The target was a PsbP C-terminal domain-containing protein from unclassified Rickettsiales.

Target sequence: MKIIILILTVLSVSYENISAKDYILEQQGKRILVKEHIYSKTDNLKVFKLEGTFKDNAGNFGETNSIVNVITINNVVEKLEASNELIYNENIRAYNTAKRANNELKQGVGQWHFTYASKSINAIINSDCLYSIRYYNDNFLTLAKCNIPEKAFEQIKSIIK

Starting minibinder sequence: MKLSEAEKARLRRQLRRYFANGRDRDILREIVEEFARDKGVSISDDIADQLVDKILYYVSQFDELDTDEDDAIDFLINKLAQFVALVKESQ

Backbone model:
């Protein structure tokens, strides 16, 4: 019981924060097919770029770039992974990974995990987000909600100030 | 934990019923308990409540993200499998 409670508590710590803040982002842009390997009528690998802009609830407007790998087996998305880049200004950046499974190519829900950030905003590293993404043709829209330390939000807020 | 396509289909049907019936906590608890039993995992009432609460957290977030219900269901299936696998490993 104690071990199970500790395991479940550890899993929720990234969503249950002392001095935490909701960090919200919206991204828009274009999806570009970079490479496709067709293995059969029902199986393929696709590599996409997502390129566009983002805005957040801290007053920032910047660029977003993503590399997305999608593996389809038997006409079902078997694996979707992405590496996402947020460019706040010329030398302030953050990176996260994204994962989904068994989602439609047109839309889905997943999680981000921040893996790297410029020193000035590095308190965001190891924070997690929930996100949704939807497409209209090759245009994408992403909405993400992250539970980040208050220090991380203040760092990001200070980018403009 | 990997799930067969048949297991995913059953969970999808059960979670669609949960959403269609006003997100009744008791329906969700039955889904969680049945899945754990099918995987040979014994869970106490306290652990069942904790698992339900963790699933409900995600449900509440999907409304804020304008999430399609079927996408939300697929996400919850993956999370339920992860949570039950963790409980199994702790036994």
């Amino acid at each position: 019981m104690k071990i199970i409670i500790l395991i479940l508590t550890v899993l929720s710590v990234s969503y249950e924060n002392i001095s935490a803040k909701d960090y919200i982002l919206e991204q828009q842009g274009k999806r570009i097919l970079v490479k496709e390997h067709i293995y059969s009528k029902t199986d393929n690998l696709k590599v996409f770029k997502l390129e566009g802009t983002f805005k957040d609830n801290a007053g920032n407007f910047g660029e977003t770039n993503s590399i997305v790998n999608v593996i389809t087996i038997n006409n079902v998305v078997e694996k979707l992974e992405a590496s996402n880049e947020l460019i706040y200004n010329e030398n302030i950046r953050a990176y996260n990974t994204a994962k989904r499974a068994n989602n439609e190519l047109k839309q889905g829900v997943g999680q981000w995990h921040f893996t790297y950030a410029s020193k000035s905003i590095n308190a965001i590293i190891n924070s997690d987000c929930l996100y949704s993404i939807r497409y209209y043709n090759d245009n994408f829209l992403t909405l993400a909600k992250c539970n980040i330390p208050e220090k991380a939000f203040e760092q990001i807020k200070s980018i403009i100030k | 934990m990997k799930l067969s396509e048949a297991e995913k289909a059953r969970l999808r049907r059960q979670l669609r019923r949960y959403f269609a019936n006003g997100r009744d906590r008791d329906i969700l608890r039955e889904i969680v308990e049945e899945f754990a039993r099918d995987k040979g995992v014994s869970i106490s009432d306290d652990i069942a409540d904790q698992l339900v609460d963790k699933i409900l957290y995600y449900v509440s977030q999907f409304d804020e993200l304008d999430t399609d219900e079927d996408d939300a269901i697929d996400f919850l299936i993956n999370k339920l499998a992860q949570f039950v696998a963790l409980v199994k490993e702790s036994q």

All structures and binding outcomes described here were predicted computationally, and none was measured.

## Variant 1

The binder was changed from T to G at position 67, a loop site where threonine rested against target V109. The model predicted impaired binding, and the starting design remained the current lead. No reliable pose emerged. Glycine removes the side chain and frees the backbone, which this starting interface may have been unable to absorb.

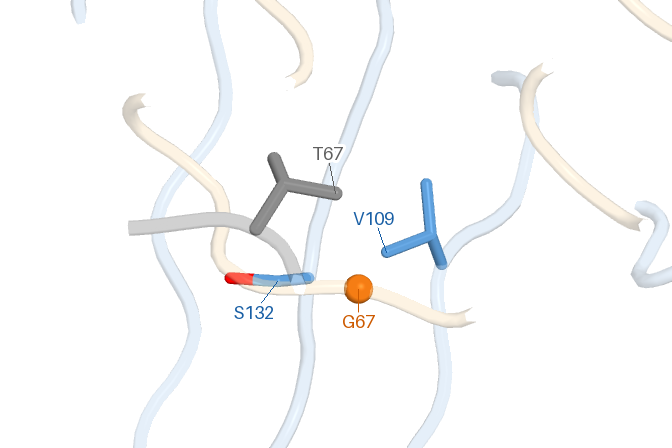
T to G at binder position 67 near target V109 and S132, with the old side chain gray, the new residue orange and target residues blue. Only one of the repeated predictions is pictured each time, with dashes for its possible hydrogen bonds; the text counts only contacts that most of the models share.

## Variant 2

Two swaps were combined: T to K at position 67 and F to L at position 75. Binder T67 touched target V109, while F75, in helix 4, lay across target V109, G110, Q111 and L130. The predicted grip loosened, and both swaps were dropped. The complex could not be modelled with confidence. Leucine may have covered the strand surface less well than a flat ring, although the new charge could also have been responsible.

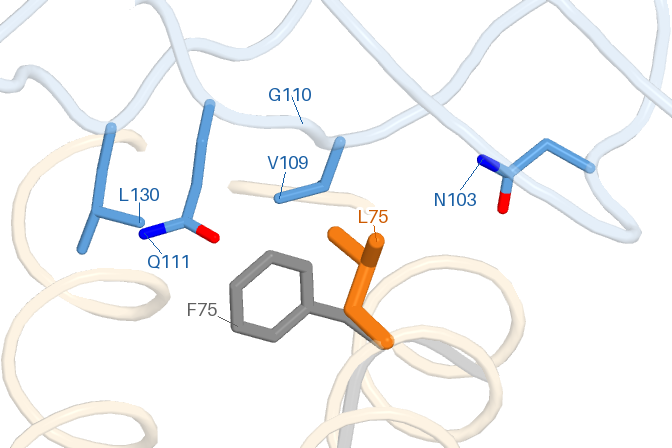
F to L at position 75, overlaid on the earlier pose, with target V109, G110, Q111 and L130.

## Variant 3

The swap was K to V at position 54, in helix 3, where lysine lay against L8 of the target helix. With valine introduced, predicted affinity fell, and the lead was unchanged. No dependable pose was found. The reach or polar tip of lysine may have mattered, since valine offers neither.

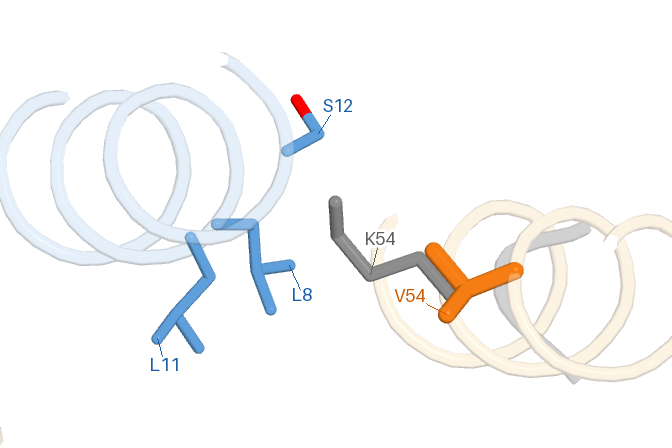
K to V at position 54, overlaid on the earlier pose, with target L8, L11 and S12.

## Variant 4

This variant carried F to Y at position 62, L to I at position 65 and D to W at position 68. Binder F62 and D68 grazed target V109 and Q107, respectively. Binder L65, in helix 3, nestled among target L130, Y131, L143 and A144, with a backbone hydrogen bond to S132. The variant was predicted to bind less avidly than the current lead and was discarded. Its placement was uncertain. Isoleucine's branch near the backbone may have fitted the L65 site poorly, but the swaps were not separated.

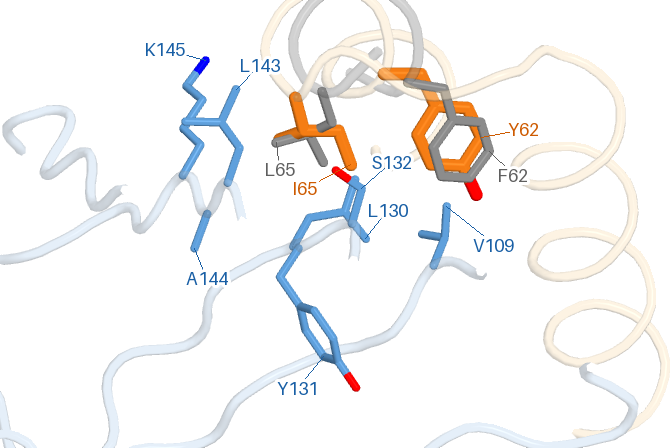
L to I at position 65 and F to Y at position 62, with target V109, L130, Y131, S132 and L143.

## Variant 5

Helix 4 received A to V at position 72 and S to L at position 90. Binder A72 had no stable target contact, and S90 touched target I4. The model predicted greatly improved binding, and this variant became the current lead.

Binder V72 brushed target V109, and L90 packed against target I3 and L6. Binder I47 also reached target I7 and D71 reached V109, while K54 left L8. Added nonpolar bulk plausibly helped seat the binder on both the strands and the helix of the target, though neither swap could be credited alone.

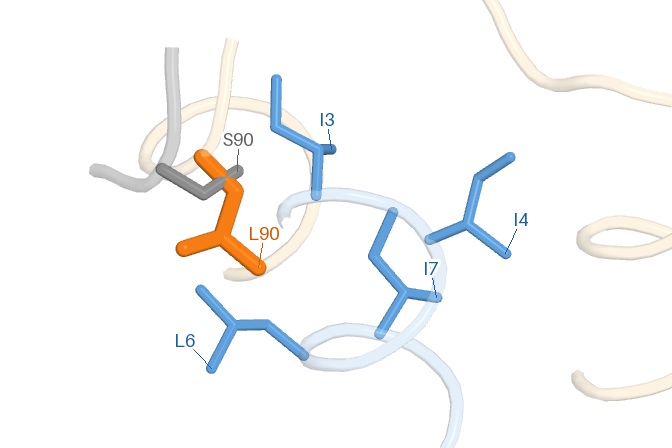
S to L at position 90, with target I3, I4, L6 and I7.

## Variant 6

The swaps were Y to L at position 58, L to N at position 65 and L to K at position 90. Binder Y58, in helix 3, touched target L130; L65 filled its site between L130 and L143; and L90 met I3 and L6. The predicted grip loosened sharply, and none was kept. No credible pose resulted. Losing a ring while placing polar groups against two hydrophobic patches probably removed too much nonpolar packing.

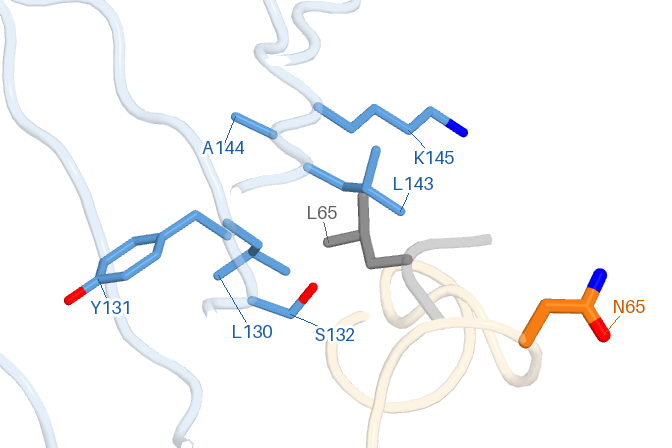
L to N at position 65, overlaid on the earlier pose, with target L130, Y131, S132, L143 and A144.

## Variant 7

This variant combined F to M at position 62, F to I at position 83 and V to N at position 87. Binder F62, in helix 3, now packed against target V109 and L130. In helix 4, F83 had no consistent contact and V87 touched target I7. Predicted affinity fell, so the lead stood.

Binder M62 kept both contacts, and D68 gained a hydrogen bond to target Q107. However, I83 only skimmed target L11, and N87 skimmed I3 and I7. A polar amide facing isoleucines was one plausible cause.

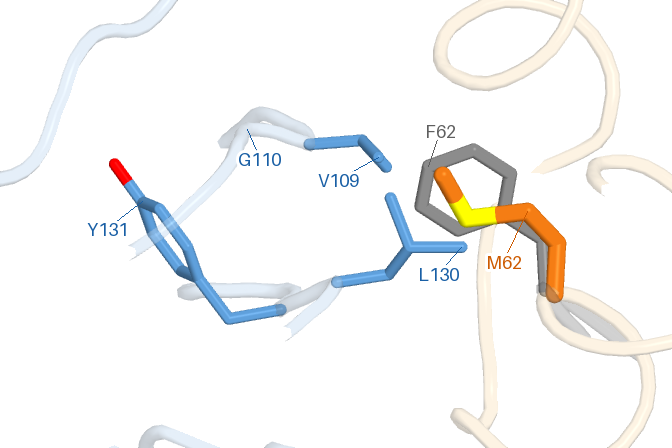
F to M at position 62, with target V109, G110, L130 and Y131.

## Variant 8

The swap was Q to V at position 50, in helix 3, where glutamine touched target L8. The variant was expected to bind about as well as the current lead and was not adopted. Binder V50 contacted target L8 and L11, and K54 gained a hydrogen bond to target S14. Valine suited these leucines chemically, but the added contacts brought no clear benefit.

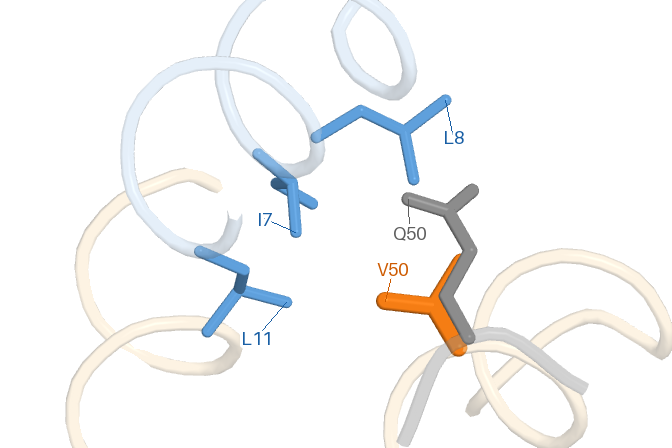
Q to V at position 50, with target I7, L8 and L11.

## Variant 9

The swaps were Y to F at position 57, L to M at position 65 and D to V at position 71. Binder Y57 lightly touched target Y15 and N147, and L65 occupied its strand site. Binder D71, in helix 4, hydrogen-bonded to target Q107 and lay against G108 and V109. Model output indicated impaired binding, and the swaps were dropped.

Binder F57 grazed target L130. Binder M65 stayed in the same site but lacked the backbone bond to S132, and V71 retained only V109. Packing between binder E64 and target K145 also disappeared. The lost hydrogen bonds may have contributed.

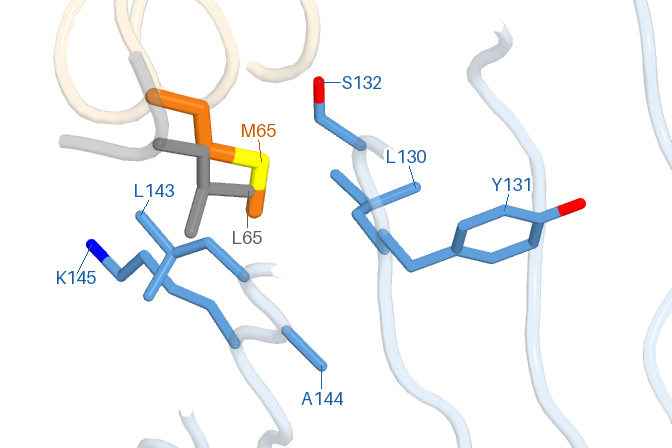
L to M at position 65, with target L130, Y131, S132, L143, A144 and K145.

## Variant 10

The binder was altered by D to E at position 74, a helix 4 site in marginal contact with target A101 and N102. Its predicted grip stayed about the same, and the lead was retained. Binder E74 made no lasting contact, although D68 gained a hydrogen bond to target Q107. This peripheral position appeared indifferent to the length of its acidic side chain.

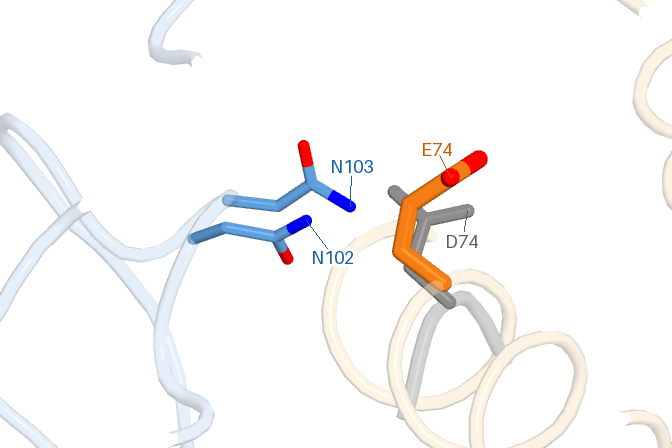
D to E at position 74, with target N102 and N103.

## Variant 11

This variant combined Q to V at position 50, L to S at position 56 and T to G at position 67. Binder Q50 touched target L8 and T67 touched V109, while L56, in helix 3, had no steady partner on the target. With these swaps, predicted affinity rose, and the variant became the current lead.

Binder V50 met target L8 and L11, S56 stayed off the interface, and G67 brushed V109 and S132. Binder K54 gained a hydrogen bond to target S14 and packing against Y15. Binder L90 traded target L6 for V10, and F75 lost L130. The valine swap alone had been neutral, and the glycine swap unfavorable in the starting design. The gain therefore probably depended on the combination or on S56, whose role the contacts did not explain.

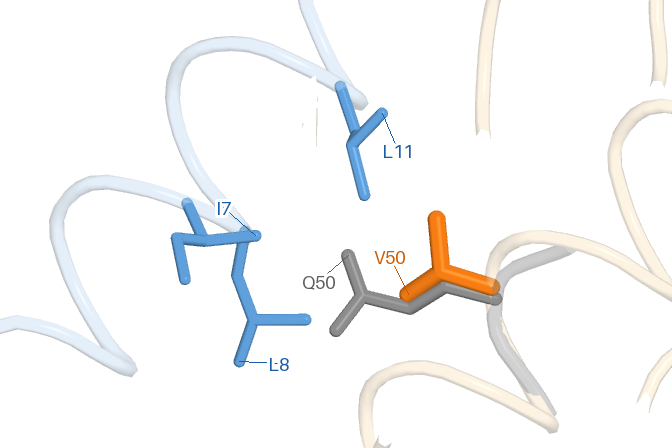
Q to V at position 50, with target I7, L8 and L11.

## Variant 12

The swap was F to Y at position 83, whose ring now rested on target L11. The variant was predicted to bind about as avidly as the current lead and was not carried forward. Binder Y83 still packed against L11. Elsewhere, binder D66, D71 and F75 picked up target L143, N102 and A101, respectively. The shared ring probably supplied the useful contact, with little added by the hydroxyl.

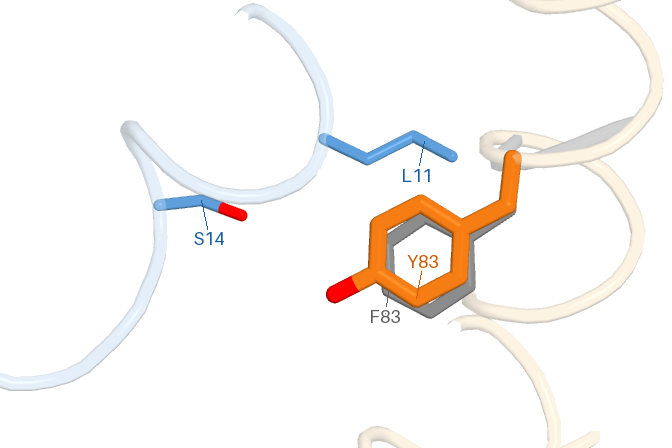
F to Y at position 83, with target L11 and S14.

## Variant 13

The swaps were K to Y at position 54 and N to D at position 78. Binder K54 packed against target L11 and Y15 and formed hydrogen bonds with L11, S14 and Y15. Binder N78, in helix 4, grazed target A101. The model predicted severely impaired binding, and both were rejected. No trustworthy pose was obtained. Like valine earlier, tyrosine may have been a poor substitute for a flexible, charged lysine, although the added acid could not be excluded as a cause.

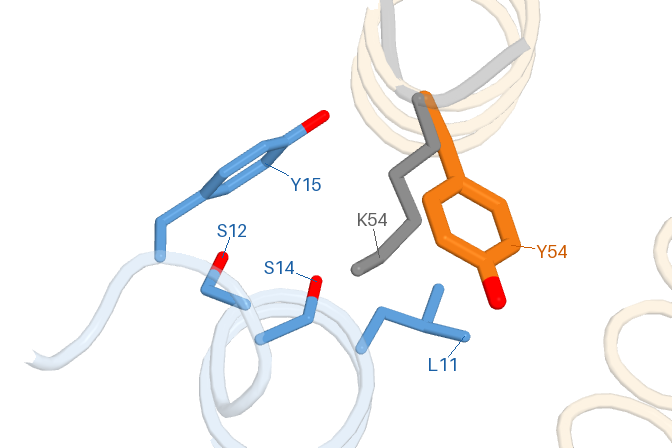
K to Y at position 54, overlaid on the earlier pose, with target L11, S12, S14 and Y15.

## Variant 14

The binder's terminal residue, which touched target I7, was changed from Q to N at position 91. The predicted grip was essentially unchanged, as was the lead. Binder N91 only skimmed target I3 and I7. Binder L86 and L90 lost target V10, while D71 and F75 gained N102 and A101. These shifts may have offset one another, or the chain end may have mattered little.

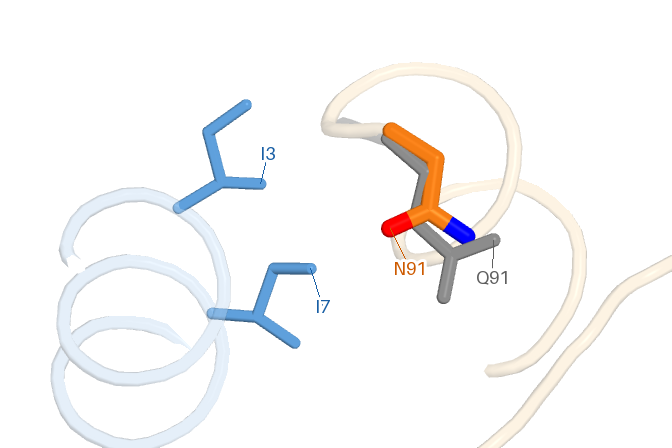
Q to N at position 91, with target I3 and I7.

## Variant 15

This variant carried Y to I at position 58, F to M at position 62 and V to A at position 72. Binder Y58 touched target L130, F62 touched V109 and L130, and V72 lightly touched V109. Predicted affinity fell steeply, and the swaps were discarded. The binder could not be placed reliably. Methionine at 62 had held its contacts in variant 7, so the combined loss of bulk over V109 and L130 was a likelier explanation than that swap alone.

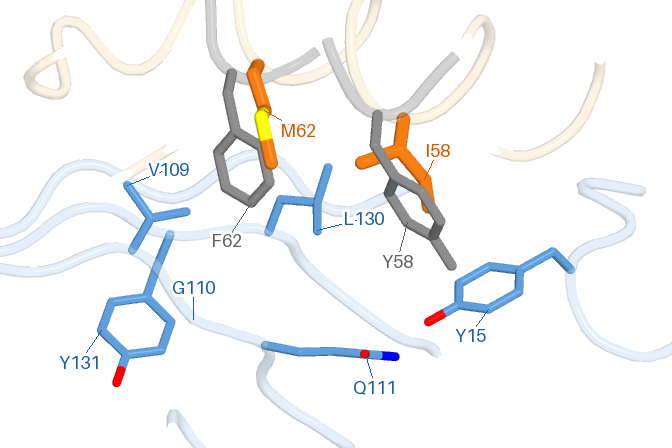
F to M at position 62 and Y to I at position 58, with target Y15, V109 and L130.

## Variant 16

The swap was L to N at position 90, where leucine packed against target I7 and V10. The variant was expected to bind about as well as the current lead, which was kept.

Binder N90 merely brushed target I3. Binder I47, L51 and K54 lost contacts with target I7 or L11, while L65, D66 and D74 gained K145, L143 and N102, respectively. Compensation away from the target helix may have masked the loss. Leucine at 90 thus appeared dispensable in this background.

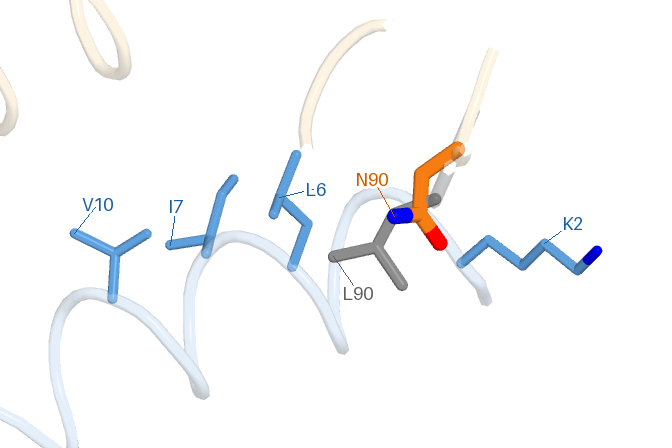
L to N at position 90, with target L6, I7 and V10.

## Variant 17

The swap was Q to T at position 61, in helix 3. Glutamine lay against target L130 and K145 and hydrogen-bonded to the latter. Model output indicated improved binding, and the variant became the current lead.

Binder T61 kept both packing contacts without the hydrogen bond. Binder L65 gained target K145 and V72 settled onto V109, while Q91 left I7. The shorter side chain may have let the binder sit closer to the strands, outweighing the lost bond.

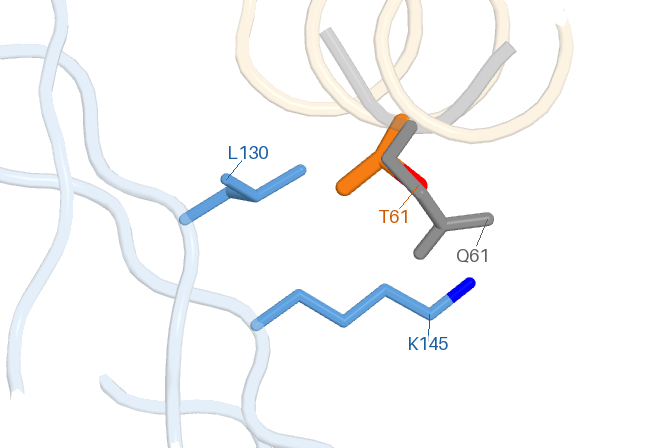
Q to T at position 61, with target L130 and K145.

## Variant 18

The binder was altered by F to D at position 62, where the ring lay against target V109 and L130. Its predicted grip loosened drastically, and the swap was rejected. No convincing pose remained. Aspartate probably both emptied the space and brought a charge against nonpolar side chains, whereas methionine had been able to preserve this packing in variant 7.

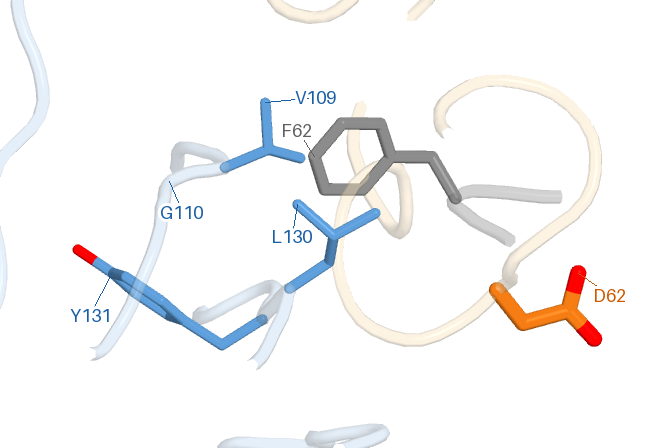
F to D at position 62, overlaid on the earlier pose, with target V109, G110, L130 and Y131.

## Final design and target preferences

Variant 17 was the best design overall, with a confidently modelled interface and far better predicted binding than the start. It carried V50, S56, T61, G67, V72 and L90.

Final sequence: MKLSEAEKARLRRQLRRYFANGRDRDILREIVEEFARDKGVSISDDIADVLVDKISYYVSTFDELDGDEDDVIDFLINKLAQFVALVKELQ

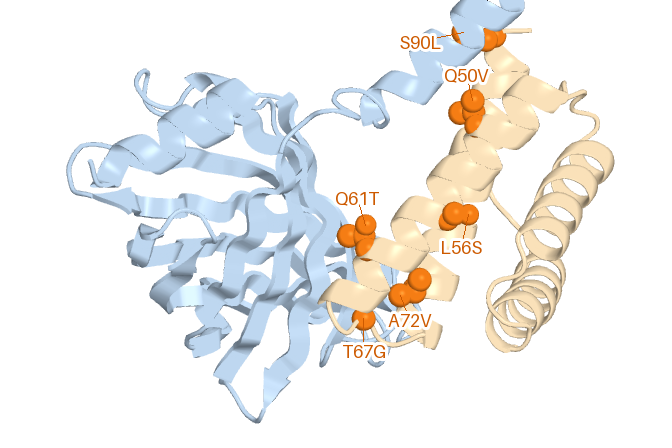
The final complex, with the target pale blue, the binder pale orange and side chains that differ from the start as orange spheres.

The predictions favored nonpolar coverage of two target surfaces. On the strands around target V109, L130 and L143, they favored aromatic rings at binder positions 58, 62 and 75, leucine at 65, valine at 72 and a compact threonine at 61. Only positions 61 and 62 in this group were changed alone, so the other preferences were less certain. Polar pairs bordered this patch: binder E64 with target K145, D71 with Q107, K79 with Q111, and the L65 backbone with S132.

Along the target helix, I7, L8, V10 and L11 were covered by binder I47, V50, L51, F83, L86, V87 and L90. Lysine was favored at binder position 54, although it was not among the final design's main contacts. Positions 50, 74, 83, 90 and 91 each tolerated a single swap.

The predictions most clearly disfavored aspartate at binder position 62. Variants that replaced K54 or L65, or removed the rings at 58 or 75, also fared worse, mostly alongside other swaps. Extra contacts alone did not ensure better predicted binding, and glycine at 67 appeared acceptable only in a suitable background.